# Mutating a minibinder against the IQ motif and SEC7 domain-containing protein 3 PH domain

The target was the PH domain of rat IQ motif and SEC7 domain-containing protein 3.

Target sequence: TKVEKSIVGMKTVLSMPHRRLVCCSRLFEVTDVNKLQKQAAHQREVFLFNDLLVILKLCPKKKSSFTYTFCKAVGLLGMRFHLFENEYYSHGITLATPLSGSEKKQVLHFCALGSDEMQKFVEDLKESIAEVTE

Starting binder sequence: HVSLAEFLALLTKDQRESFLFLYQFAQSPRARRNLMQIFMEMVIFYLEEDKDKDEEEKEKLKILKKMLKKIKNN

Computed backbone of the complex, before any changes:
Amino acid sequence: TKVEKSIVGMKTVLSMPHRRLVCCSRLFEVTDVNKLQKQAAHQREVFLFNDLLVILKLCPKKKSSFTYTFCKAVGLLGMRFHLFENEYYSHGITLATPLSGSEKKQVLHFCALGSDEMQKFVEDLKESIAEVTE
Amino acid sequence: HVSLAEFLALLTKDQRESFLFLYQFAQSPRARRNLMQIFMEMVIFYLEEDKDKDEEEKEKLKILKKMLKKIKNN
């Protein structure tokens, strides 16, 4: 079940000792790696913490105002990923991680605007996965 | 360099509260710069989409674009 919450609800999810923000990235969620999509509707603000990946969508509310809409939080323990490139997406990544309390896996696809953006995200992601795996 | 106080003054109350909440987790200079950059880009986007900007909003947009350029230059 998707949880839609204001930044206040996100405070409850994020409030843990020793959690720190590693990086923030603008990525585009890819629904189907074999199809093109209108990227504006799929833009995500991806916040990588040392133990958690948080995916937000920016939502306008009124003139000169916006909020983040919470999309999901994905734990890093057990996460695996691979980069991909195909005729539709040049800078893609696929993330796969076990869902807490479930036998299902969560699979997410993103792309970046360029290789530098993806490289920076991957470098930080690798480090954070290693940190939680120790 | 970019002044945190000057940047915060350009945010709405809700934007400032969101930024400061996330900022408490940003303990490295790189993470702080990254968070500021993302918020600057968001505010600029919404100001550019606003066709009815008053003179204060136009000046705010100009200042934010200058700040963003500085922060991207490291």
């Amino acid at each position: 079940t998707k949880v839609e919450k204001s930044i206040v609800g996100m405070k409850t999810v994020l409030s843990m000792p020793h959690r720190r923000l590693v990086c923030c990235s603008r990525l585009f969620e890819v629904t189907d790696v074999n199809k093109l999509q209108k990227q504006a509707a799929h833009q995500r603000e991806v916040f990588l913490f040392n133990d958690l990946l948080v995916i937000l969508k920016l939502c306008p509310k009124k003139k000169s105002s916006f909020t983040y809409t919470f999309c999901k939080a994905v734990g890093l323990l057990g996460m695996r990923f691979h980069l991909f490139e195909n005729e539709y997406y040049s800078h893609g990544i696929t993330l796969a991680t076990p869902l807490s309390g479930s036998e299902k896996k969560q699979v997410l696809h993103f792309c970046a605007l360029g290789s530098d953006e993806m490289q920076k995200f991957v470098e930080d992601l690798k480090e954070s996965i290693a940190e939680v795996t120790e | 360099h970019v002044s945190l106080a000057e940047f915060l003054a350009l945010l709405t109350k809700d934007q400032r509260e969101s930024f400061l909440f996330l900022y408490q987790f940003a303990q490295s200079p790189r993470a702080r710069r990254n968070l500021m950059q993302i918020f600057m880009e968001m505010v600029i986007f919404y100001l550019e989409e606003d066709k009815d900007k008053d003179e204060e909003e136009k000046e705010k947009l100009k200042i934010l674009k200058k700040m963003l350029k500085k922060i991207k230059n490291n």

All structures and effects on binding described here were predicted by computation, and none was measured in a laboratory.

## Trial 1: Glutamine 15 to tyrosine

Mutating binder glutamine 15 to tyrosine was predicted to be neutral, so the starting design remained the reference, the best design so far. Gln15, in helix 2, had hydrogen-bonded to the backbone of target Ser64 and rested against target Phe66. The tyrosine traded that bond for contact with target Ser65 and kept Phe66, although binder Val43 lost touch with it. The gains and losses may have roughly cancelled.

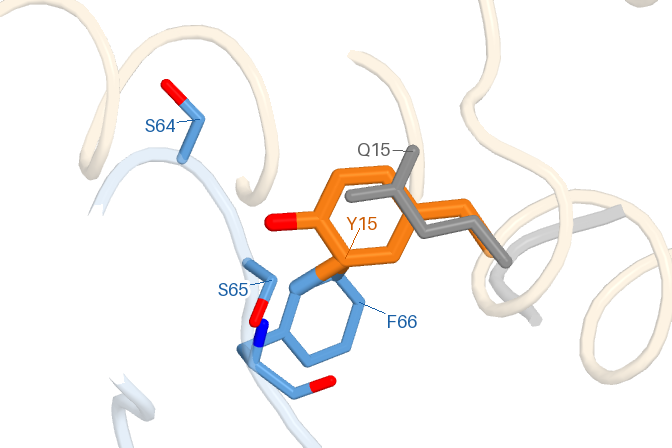
Glutamine 15 to tyrosine, with the old side chain in gray, the new one in orange, and target Ser64, Ser65 and Phe66 in blue. The close-ups each come from a single predicted structure, whose polar contacts are dashed; the text counts only contacts that most of the models share.

## Trial 2: Leucine 35 to lysine

Changing leucine 35 to lysine, in binder helix 3, ranked lower than the reference and was dropped. The leucine had lain against target Leu21 and Cys24. The mutant could not be placed reliably on the target, so its contacts were unknown. A likely cause was the cost of stripping water from a charged amine at a nonpolar patch.

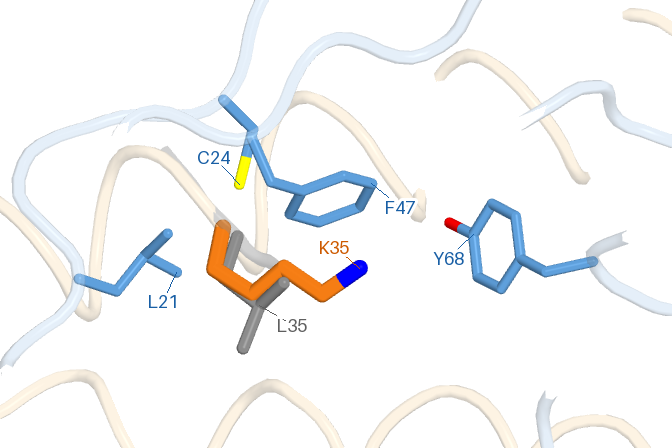
Leucine 35 to lysine, with target Leu21, Cys24, Phe47 and Tyr68.

## Trial 3: Leucine 22 to arginine

The mutation of leucine 22 to arginine was predicted to be damaging and was not kept. From binder helix 2, Leu22 had made a hydrophobic contact with target Phe47. No dependable model of the mutant complex emerged, but a strongly hydrated guanidinium group was probably a poor substitute for a hydrocarbon here.

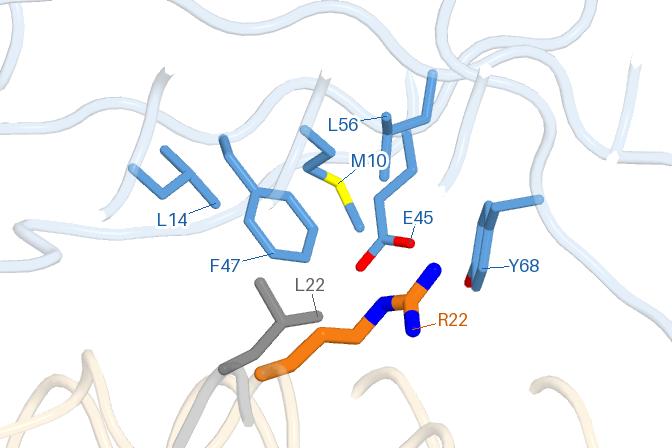
Leucine 22 to arginine, with target residues including Leu14, Phe47, Leu56 and Tyr68.

## Trial 4: Serine 18 to asparagine and methionine 42 to leucine

Serine 18 to asparagine, together with methionine 42 to leucine, was predicted to be tolerated but did not displace the reference. In binder helix 2, Asn18 leaned on target Ile7, which the serine had only grazed. In helix 3, Leu42 met target Leu58, Phe66 and Tyr68 just as methionine had, consistent with one medium-sized hydrophobic side chain standing in for another.

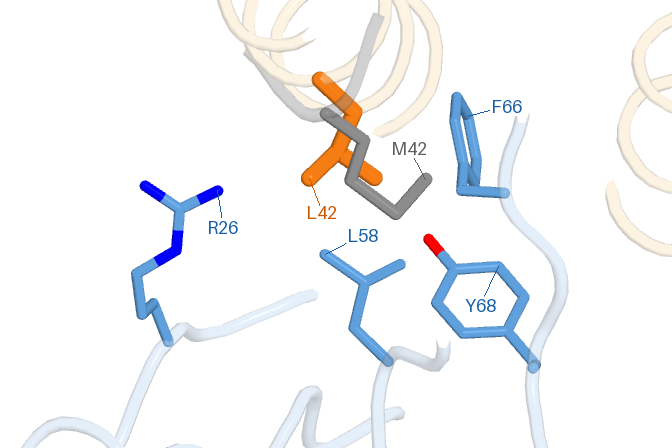
Methionine 42 to leucine, with target Arg26, Leu58, Phe66 and Tyr68.

## Trial 5: Leucine 35 to glutamate and methionine 42 to valine

Combining leucine 35 to glutamate with methionine 42 to valine made the modelled interaction much weaker, and the pair was discarded. The binder's placement was too uncertain to interpret. Glutamate would have brought a charge to the nonpolar surface of target Leu21 and Cys24, while the short, branched valine may have fallen short of target Leu58, Phe66 and Tyr68. Their shares of the damage could not be separated.

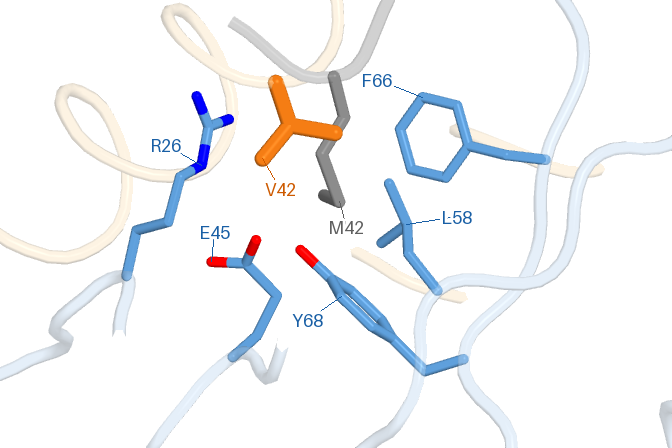
Methionine 42 to valine, with target Arg26, Glu45, Leu58, Phe66 and Tyr68.

## Trial 6: Phenylalanine 21 to aspartate

Phenylalanine 21 to aspartate was predicted to be deleterious, so the phenylalanine stayed. Its ring, on binder helix 2, had covered target Met10, Lys11 and Leu14. The mutant gave no trustworthy bound structure. Presumably a small carboxylate could not replace that broad nonpolar surface, even with a target lysine nearby.

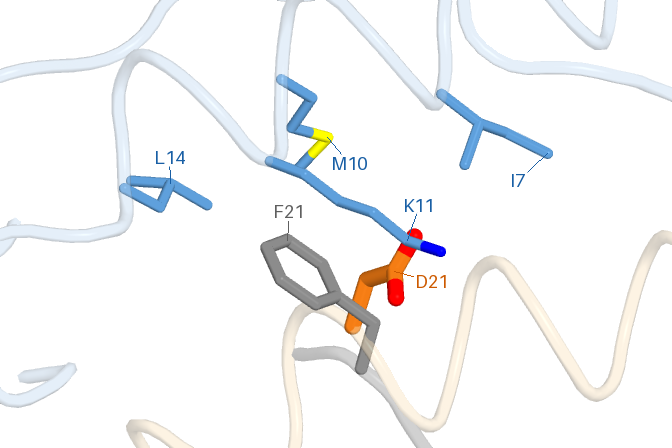
Phenylalanine 21 to aspartate, with target Ile7, Met10, Lys11 and Leu14.

## Trial 7: Phenylalanine 21 to histidine and methionine 42 to tryptophan

A binder carrying phenylalanine 21 to histidine and methionine 42 to tryptophan ranked lower and was set aside. How it sat on the target remained unresolved. Histidine offered a smaller, more polar ring to target Met10 and Leu14, and the rigid bulk of tryptophan may have crowded target Leu58, Phe66 and Tyr68. Either mutation, or both, could have been responsible.

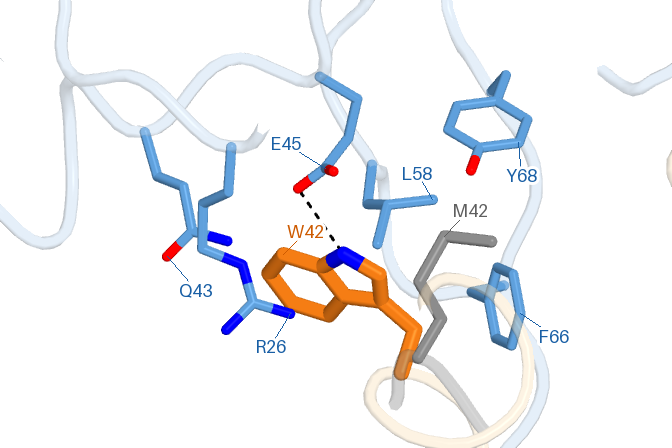
Methionine 42 to tryptophan, with target residues including Arg26, Leu58, Phe66 and Tyr68.

## Trial 8: Valine 43 to methionine

Changing valine 43 to methionine left the ranking about level, and the reference stood. Both side chains reached from binder helix 3 to target Phe66. The longer methionine found no additional partner, which suggested that extra length had little to offer here.

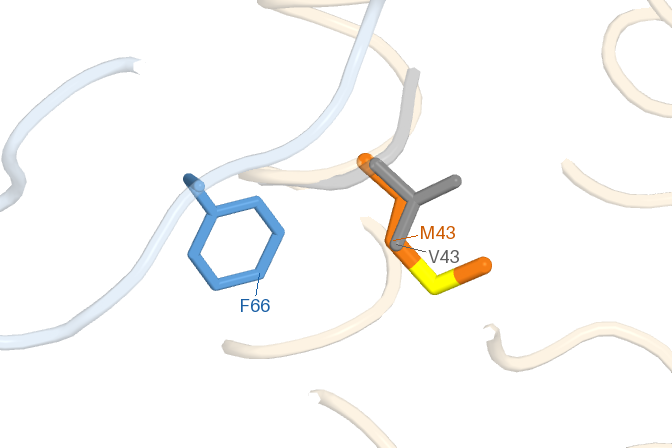
Valine 43 to methionine, with target Phe66.

## Trial 9: Phenylalanine 25 to tyrosine and tyrosine 46 to phenylalanine

The pairing of phenylalanine 25 to tyrosine with tyrosine 46 to phenylalanine was predicted to be neutral and was not carried forward. Phe25, in binder helix 2, had nestled among target Leu14, Arg19, Arg20, Leu21 and Phe49, with a hydrogen bond between its backbone and that of Leu21. Tyr25 preserved all this and added a hydrogen bond to the Leu14 backbone.

In binder helix 3, Phe46 retained target Leu58, Pro60 and Phe66 and also touched Ser64. Both swaps may have been harmless, or their effects may have offset each other.

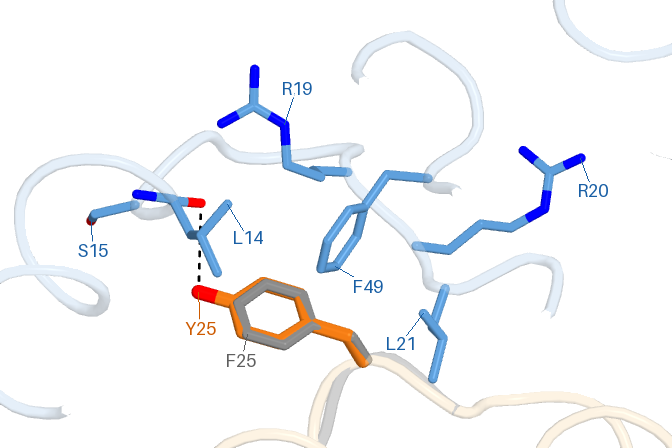
Phenylalanine 25 to tyrosine, with target Leu14, Ser15, Arg19, Arg20, Leu21 and Phe49.

## Trial 10: Phenylalanine 25 to glutamine and glutamate 57 to arginine

With phenylalanine 25 to glutamine and glutamate 57 to arginine, the modelled interaction got weaker, and neither was retained. Glu57, in binder helix 4, had formed a salt bridge with target Lys63 and a hydrogen bond with target Ser64. Reversing its charge could have repelled that lysine, while glutamine removed a well-surrounded ring at position 25. With two mutations and no reliable structure, the cause stayed open.

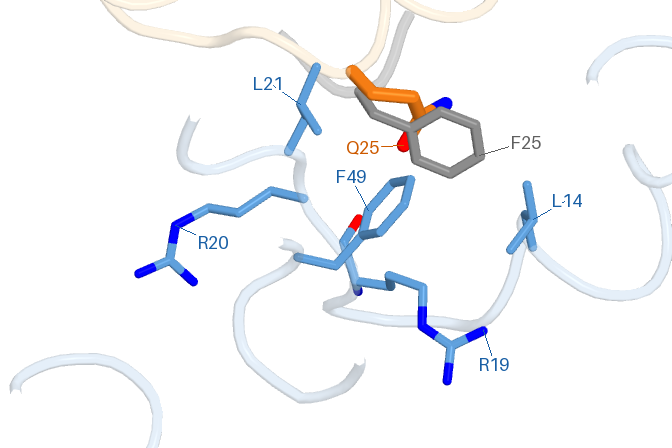
Phenylalanine 25 to glutamine, with target Leu14, Arg19, Arg20, Leu21 and Phe49.

## Trial 11: Methionine 42 to arginine

Methionine 42 to arginine was predicted to be highly advantageous, and this variant became the reference. Binder Arg42 kept contact with target Leu58 and Phe66, gave up Tyr68, and formed a salt bridge with target Glu45. It also lay against target Arg26, despite their like charges.

Arginine probably suited this spot because its hydrocarbon stem could do much of methionine's job while its tip reached an acid. Helix 2 contacts changed too: binder Ser18 hydrogen-bonded to the backbone of target Ser6, binder Leu22 picked up target Tyr68, and binder Phe21 exchanged target Met10 and Lys11 for Ser6.

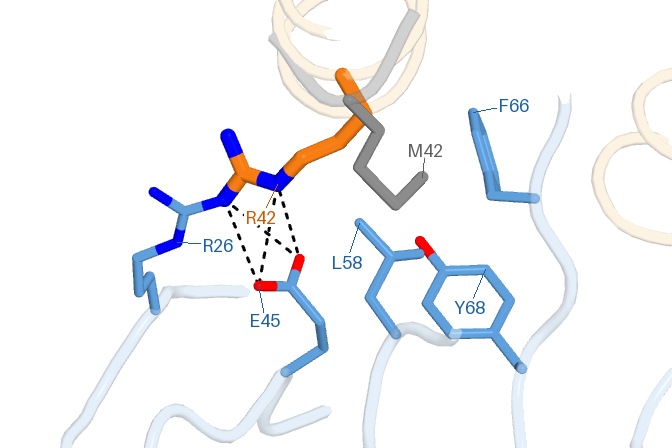
Methionine 42 to arginine, with target Arg26, Glu45, Leu58, Phe66 and Tyr68.

## Trial 12: Alanine 26 to tyrosine

Alanine 26 to tyrosine ranked far below the new reference and was rejected. The alanine, in the loop after binder helix 2, had only brushed target Leu21. The mutant had no well-defined binding position, so contacts could not explain the loss. One possibility was that the loop lacked room for a large ring.

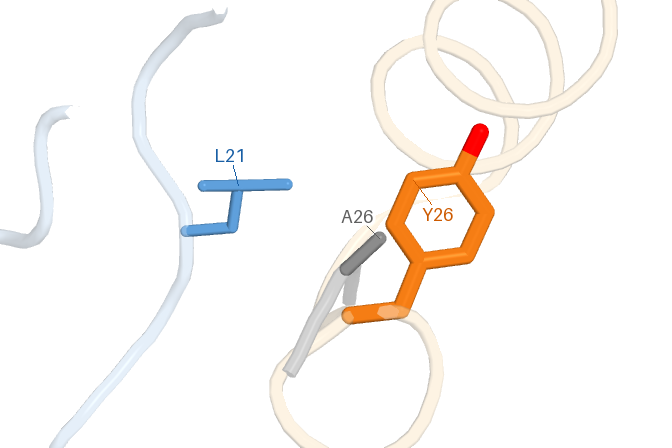
Alanine 26 to tyrosine, with target Leu21.

## Trial 13: Phenylalanine 25 to valine

Mutating phenylalanine 25 to valine was predicted to be severely damaging, leaving the reference unchanged. Valine still touched target Leu14, Arg19 and Phe49 but lost Ser15, Arg20 and Leu21, and its backbone hydrogen-bonded to Arg19 instead of Leu21.

The whole binder shifted. Its Gln15 and Ser18 found the backbones of target Phe66 and Tyr68, respectively, while its Phe21 left target Ser6 and Leu14. The ring at position 25 therefore seemed both to fill a pocket and to hold the binder in register.

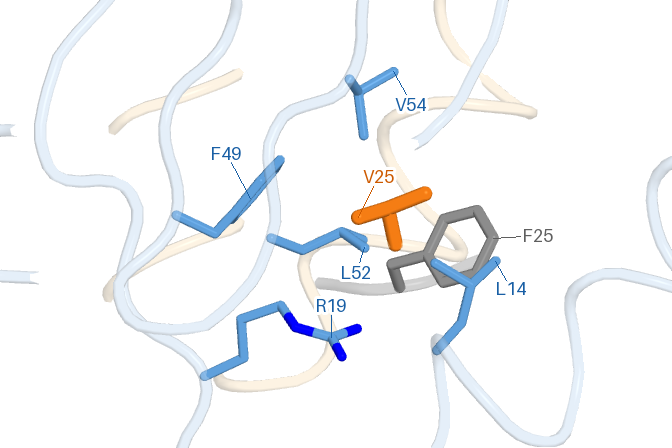
Phenylalanine 25 to valine, with the old binder superimposed on the new pose beside target Leu14, Arg19, Phe49, Leu52 and Val54.

## Trial 14: Phenylalanine 25 to tyrosine

Made alone on the Arg42 reference, phenylalanine 25 to tyrosine ranked lower and was not adopted. The tyrosine again hydrogen-bonded to the backbone of target Leu14, but it lost target Ser15. Binder Ser18 and Phe21 parted from target Ser6, and binder Leu22 from target Tyr68, although Phe21 regained target Lys11.

Accommodating the hydroxyl may have cost helix 2 more than the new bond returned. The neutral result in trial 9 came with a second mutation, and on a reference that did not have those contacts to lose.

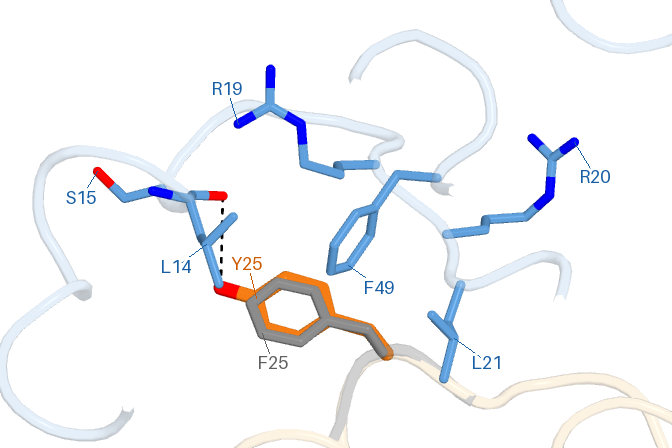
Phenylalanine 25 to tyrosine, shown among target Leu14, Ser15, Arg19, Arg20, Leu21 and Phe49.

## Trial 15: Leucine 22 to phenylalanine

Leucine 22 to phenylalanine made the modelled interaction stronger and joined Arg42 in the reference. Binder Phe22 held on to target Phe47 and Tyr68 and extended to Ile7 and Leu56. Filling this hydrophobic patch more fully apparently outweighed the losses elsewhere: binder Gln15 no longer lay against target Phe66, nor binder Asn34 against target Cys24, and binder Ser18 lost its hydrogen bond to target Ser6.

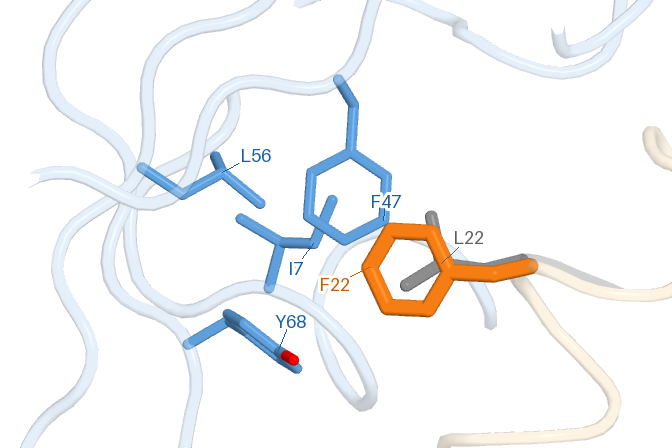
Leucine 22 to phenylalanine, with target Ile7, Phe47, Leu56 and Tyr68.

## Trial 16: Asparagine 34 to histidine

The change of asparagine 34 to histidine, in binder helix 3, was predicted to be deleterious and was dropped. Histidine preserved the hydrogen bond to the backbone of target Cys24 and added contact with target Cys23, while binder Gln15 returned to target Phe66. These apparent gains did not account for the lower ranking.

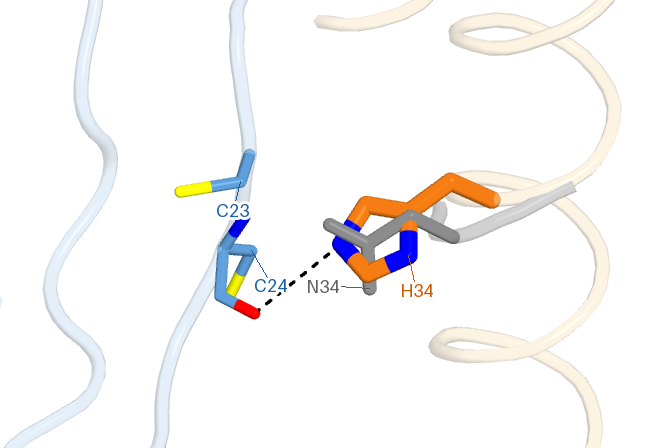
Asparagine 34 to histidine, with target Cys23 and Cys24.

## Trial 17: Isoleucine 38 to methionine and tyrosine 46 to phenylalanine

Together, isoleucine 38 to methionine and tyrosine 46 to phenylalanine were predicted to be beneficial, and both helix 3 mutations entered the reference. Binder Ile38 had touched only target Cys24, whereas the longer, flexible methionine also reached Ser25 and Phe47. Binder Phe46 met target Leu58, Pro60, Ser64 and Phe66, as the tyrosine had in the preceding reference.

Elsewhere, binder Asn34 settled back against target Cys24, binder Phe39 left target Tyr68, and binder Asp50 lost a hydrogen bond to target Ser64. The methionine's reach and the less polar ring were both plausible contributors, but neither was tested alone.

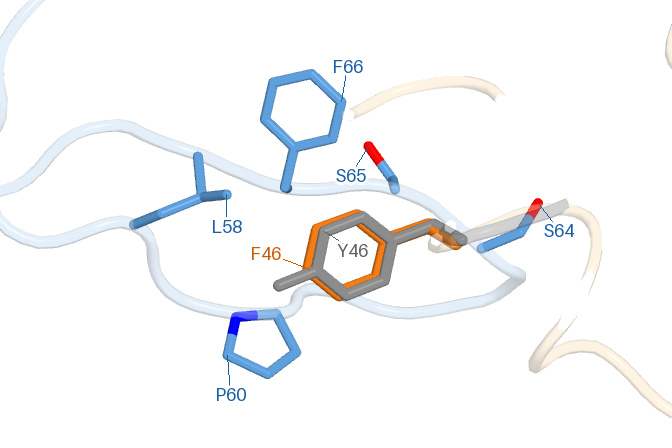
Tyrosine 46 to phenylalanine, with target Leu58, Pro60, Ser64, Ser65 and Phe66.

## Trial 18: Arginine 42 to tyrosine

Arginine 42 to tyrosine ranked lower, so the reference kept its arginine. The tyrosine lay against the same target residues, Arg26, Glu45, Leu58 and Phe66, and hydrogen-bonded to Arg26, Gln43 and Glu45. However, the salt bridge was gone, and binder Met38 slipped off target Ser25. Hydrogen bonds from a neutral side chain seemed unable to replace the charge pair, even with the like-charge encounter removed.

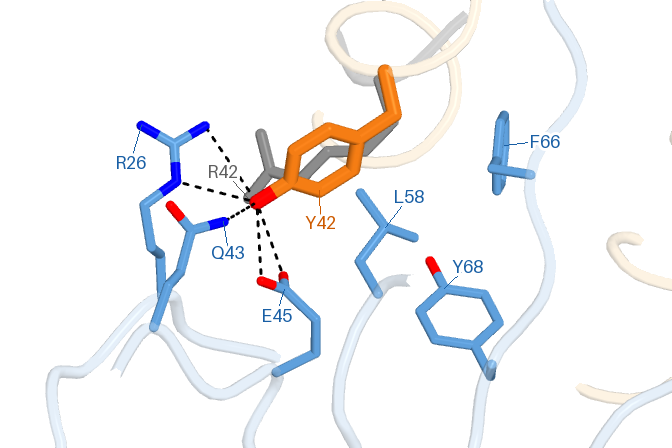
Arginine 42 to tyrosine, with target Arg26, Gln43, Glu45, Leu58, Phe66 and Tyr68.

## Trial 19: Arginine 42 to glutamine

Mutating arginine 42 to glutamine weakened the modelled interaction, and the reference was retained. Glutamine hydrogen-bonded to target Glu45 and Tyr68 and rested on Leu58, Phe66 and Tyr68, while binder Phe39 recovered its contact with target Tyr68. Another uncharged side chain had reached Glu45 without matching arginine, supporting the inference that the positive charge mattered.

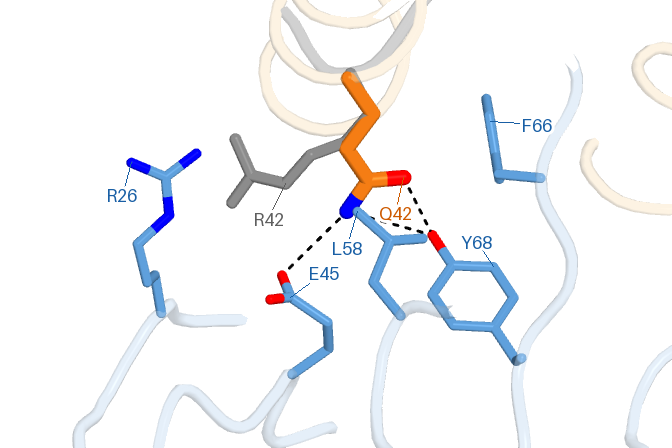
Arginine 42 to glutamine, with target Arg26, Glu45, Leu58, Phe66 and Tyr68.

## The best design and what the predictions favored

The best design came from trial 17 and ranked far higher than the start. It carried leucine 22 to phenylalanine, isoleucine 38 to methionine, methionine 42 to arginine and tyrosine 46 to phenylalanine.

Final binder sequence: HVSLAEFLALLTKDQRESFLFFYQFAQSPRARRNLMQMFMERVIFFLEEDKDKDEEEKEKLKILKKMLKKIKNN

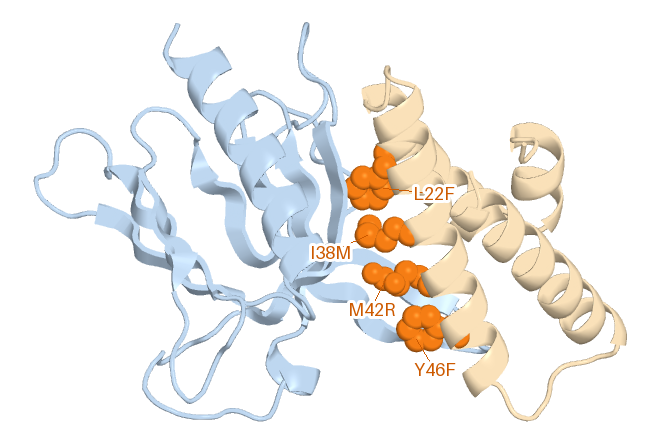
The whole final complex, with the target in pale blue, the binder in pale orange, and side chains that differ from the start as orange spheres.

On binder helix 2, the predictions favored phenylalanine at positions 21, 22 and 25. Phe21 covered target Ile7 and Leu14, Phe22 filled the patch around target Phe47 and Leu56, and Phe25 sat among target Leu14, Leu21 and Phe49, where even tyrosine brought no advantage.

On helix 3, they favored a nonpolar Leu35, the combination of Met38 and Phe46, and asparagine over histidine at position 34. The largest predicted gain came from Arg42, which could lie along target Leu58 and Phe66 while pairing with target Glu45. Further salt bridges linked binder Arg30 to target Asp124, and binder Asp50 and Glu57 to target Lys63, though their individual worth was not tested.

The predictions argued against the charged residues tried at binder positions 21, 22 and 35, a small side chain at 25, a bulky ring at 26, and giving up the positive charge at 42. Positions 15 and 43 tolerated the mutations tried without benefiting. Overall, the modelled target preferred well-fitted hydrophobic side chains across its nonpolar surface, with charge placed where an opposite charge was within reach.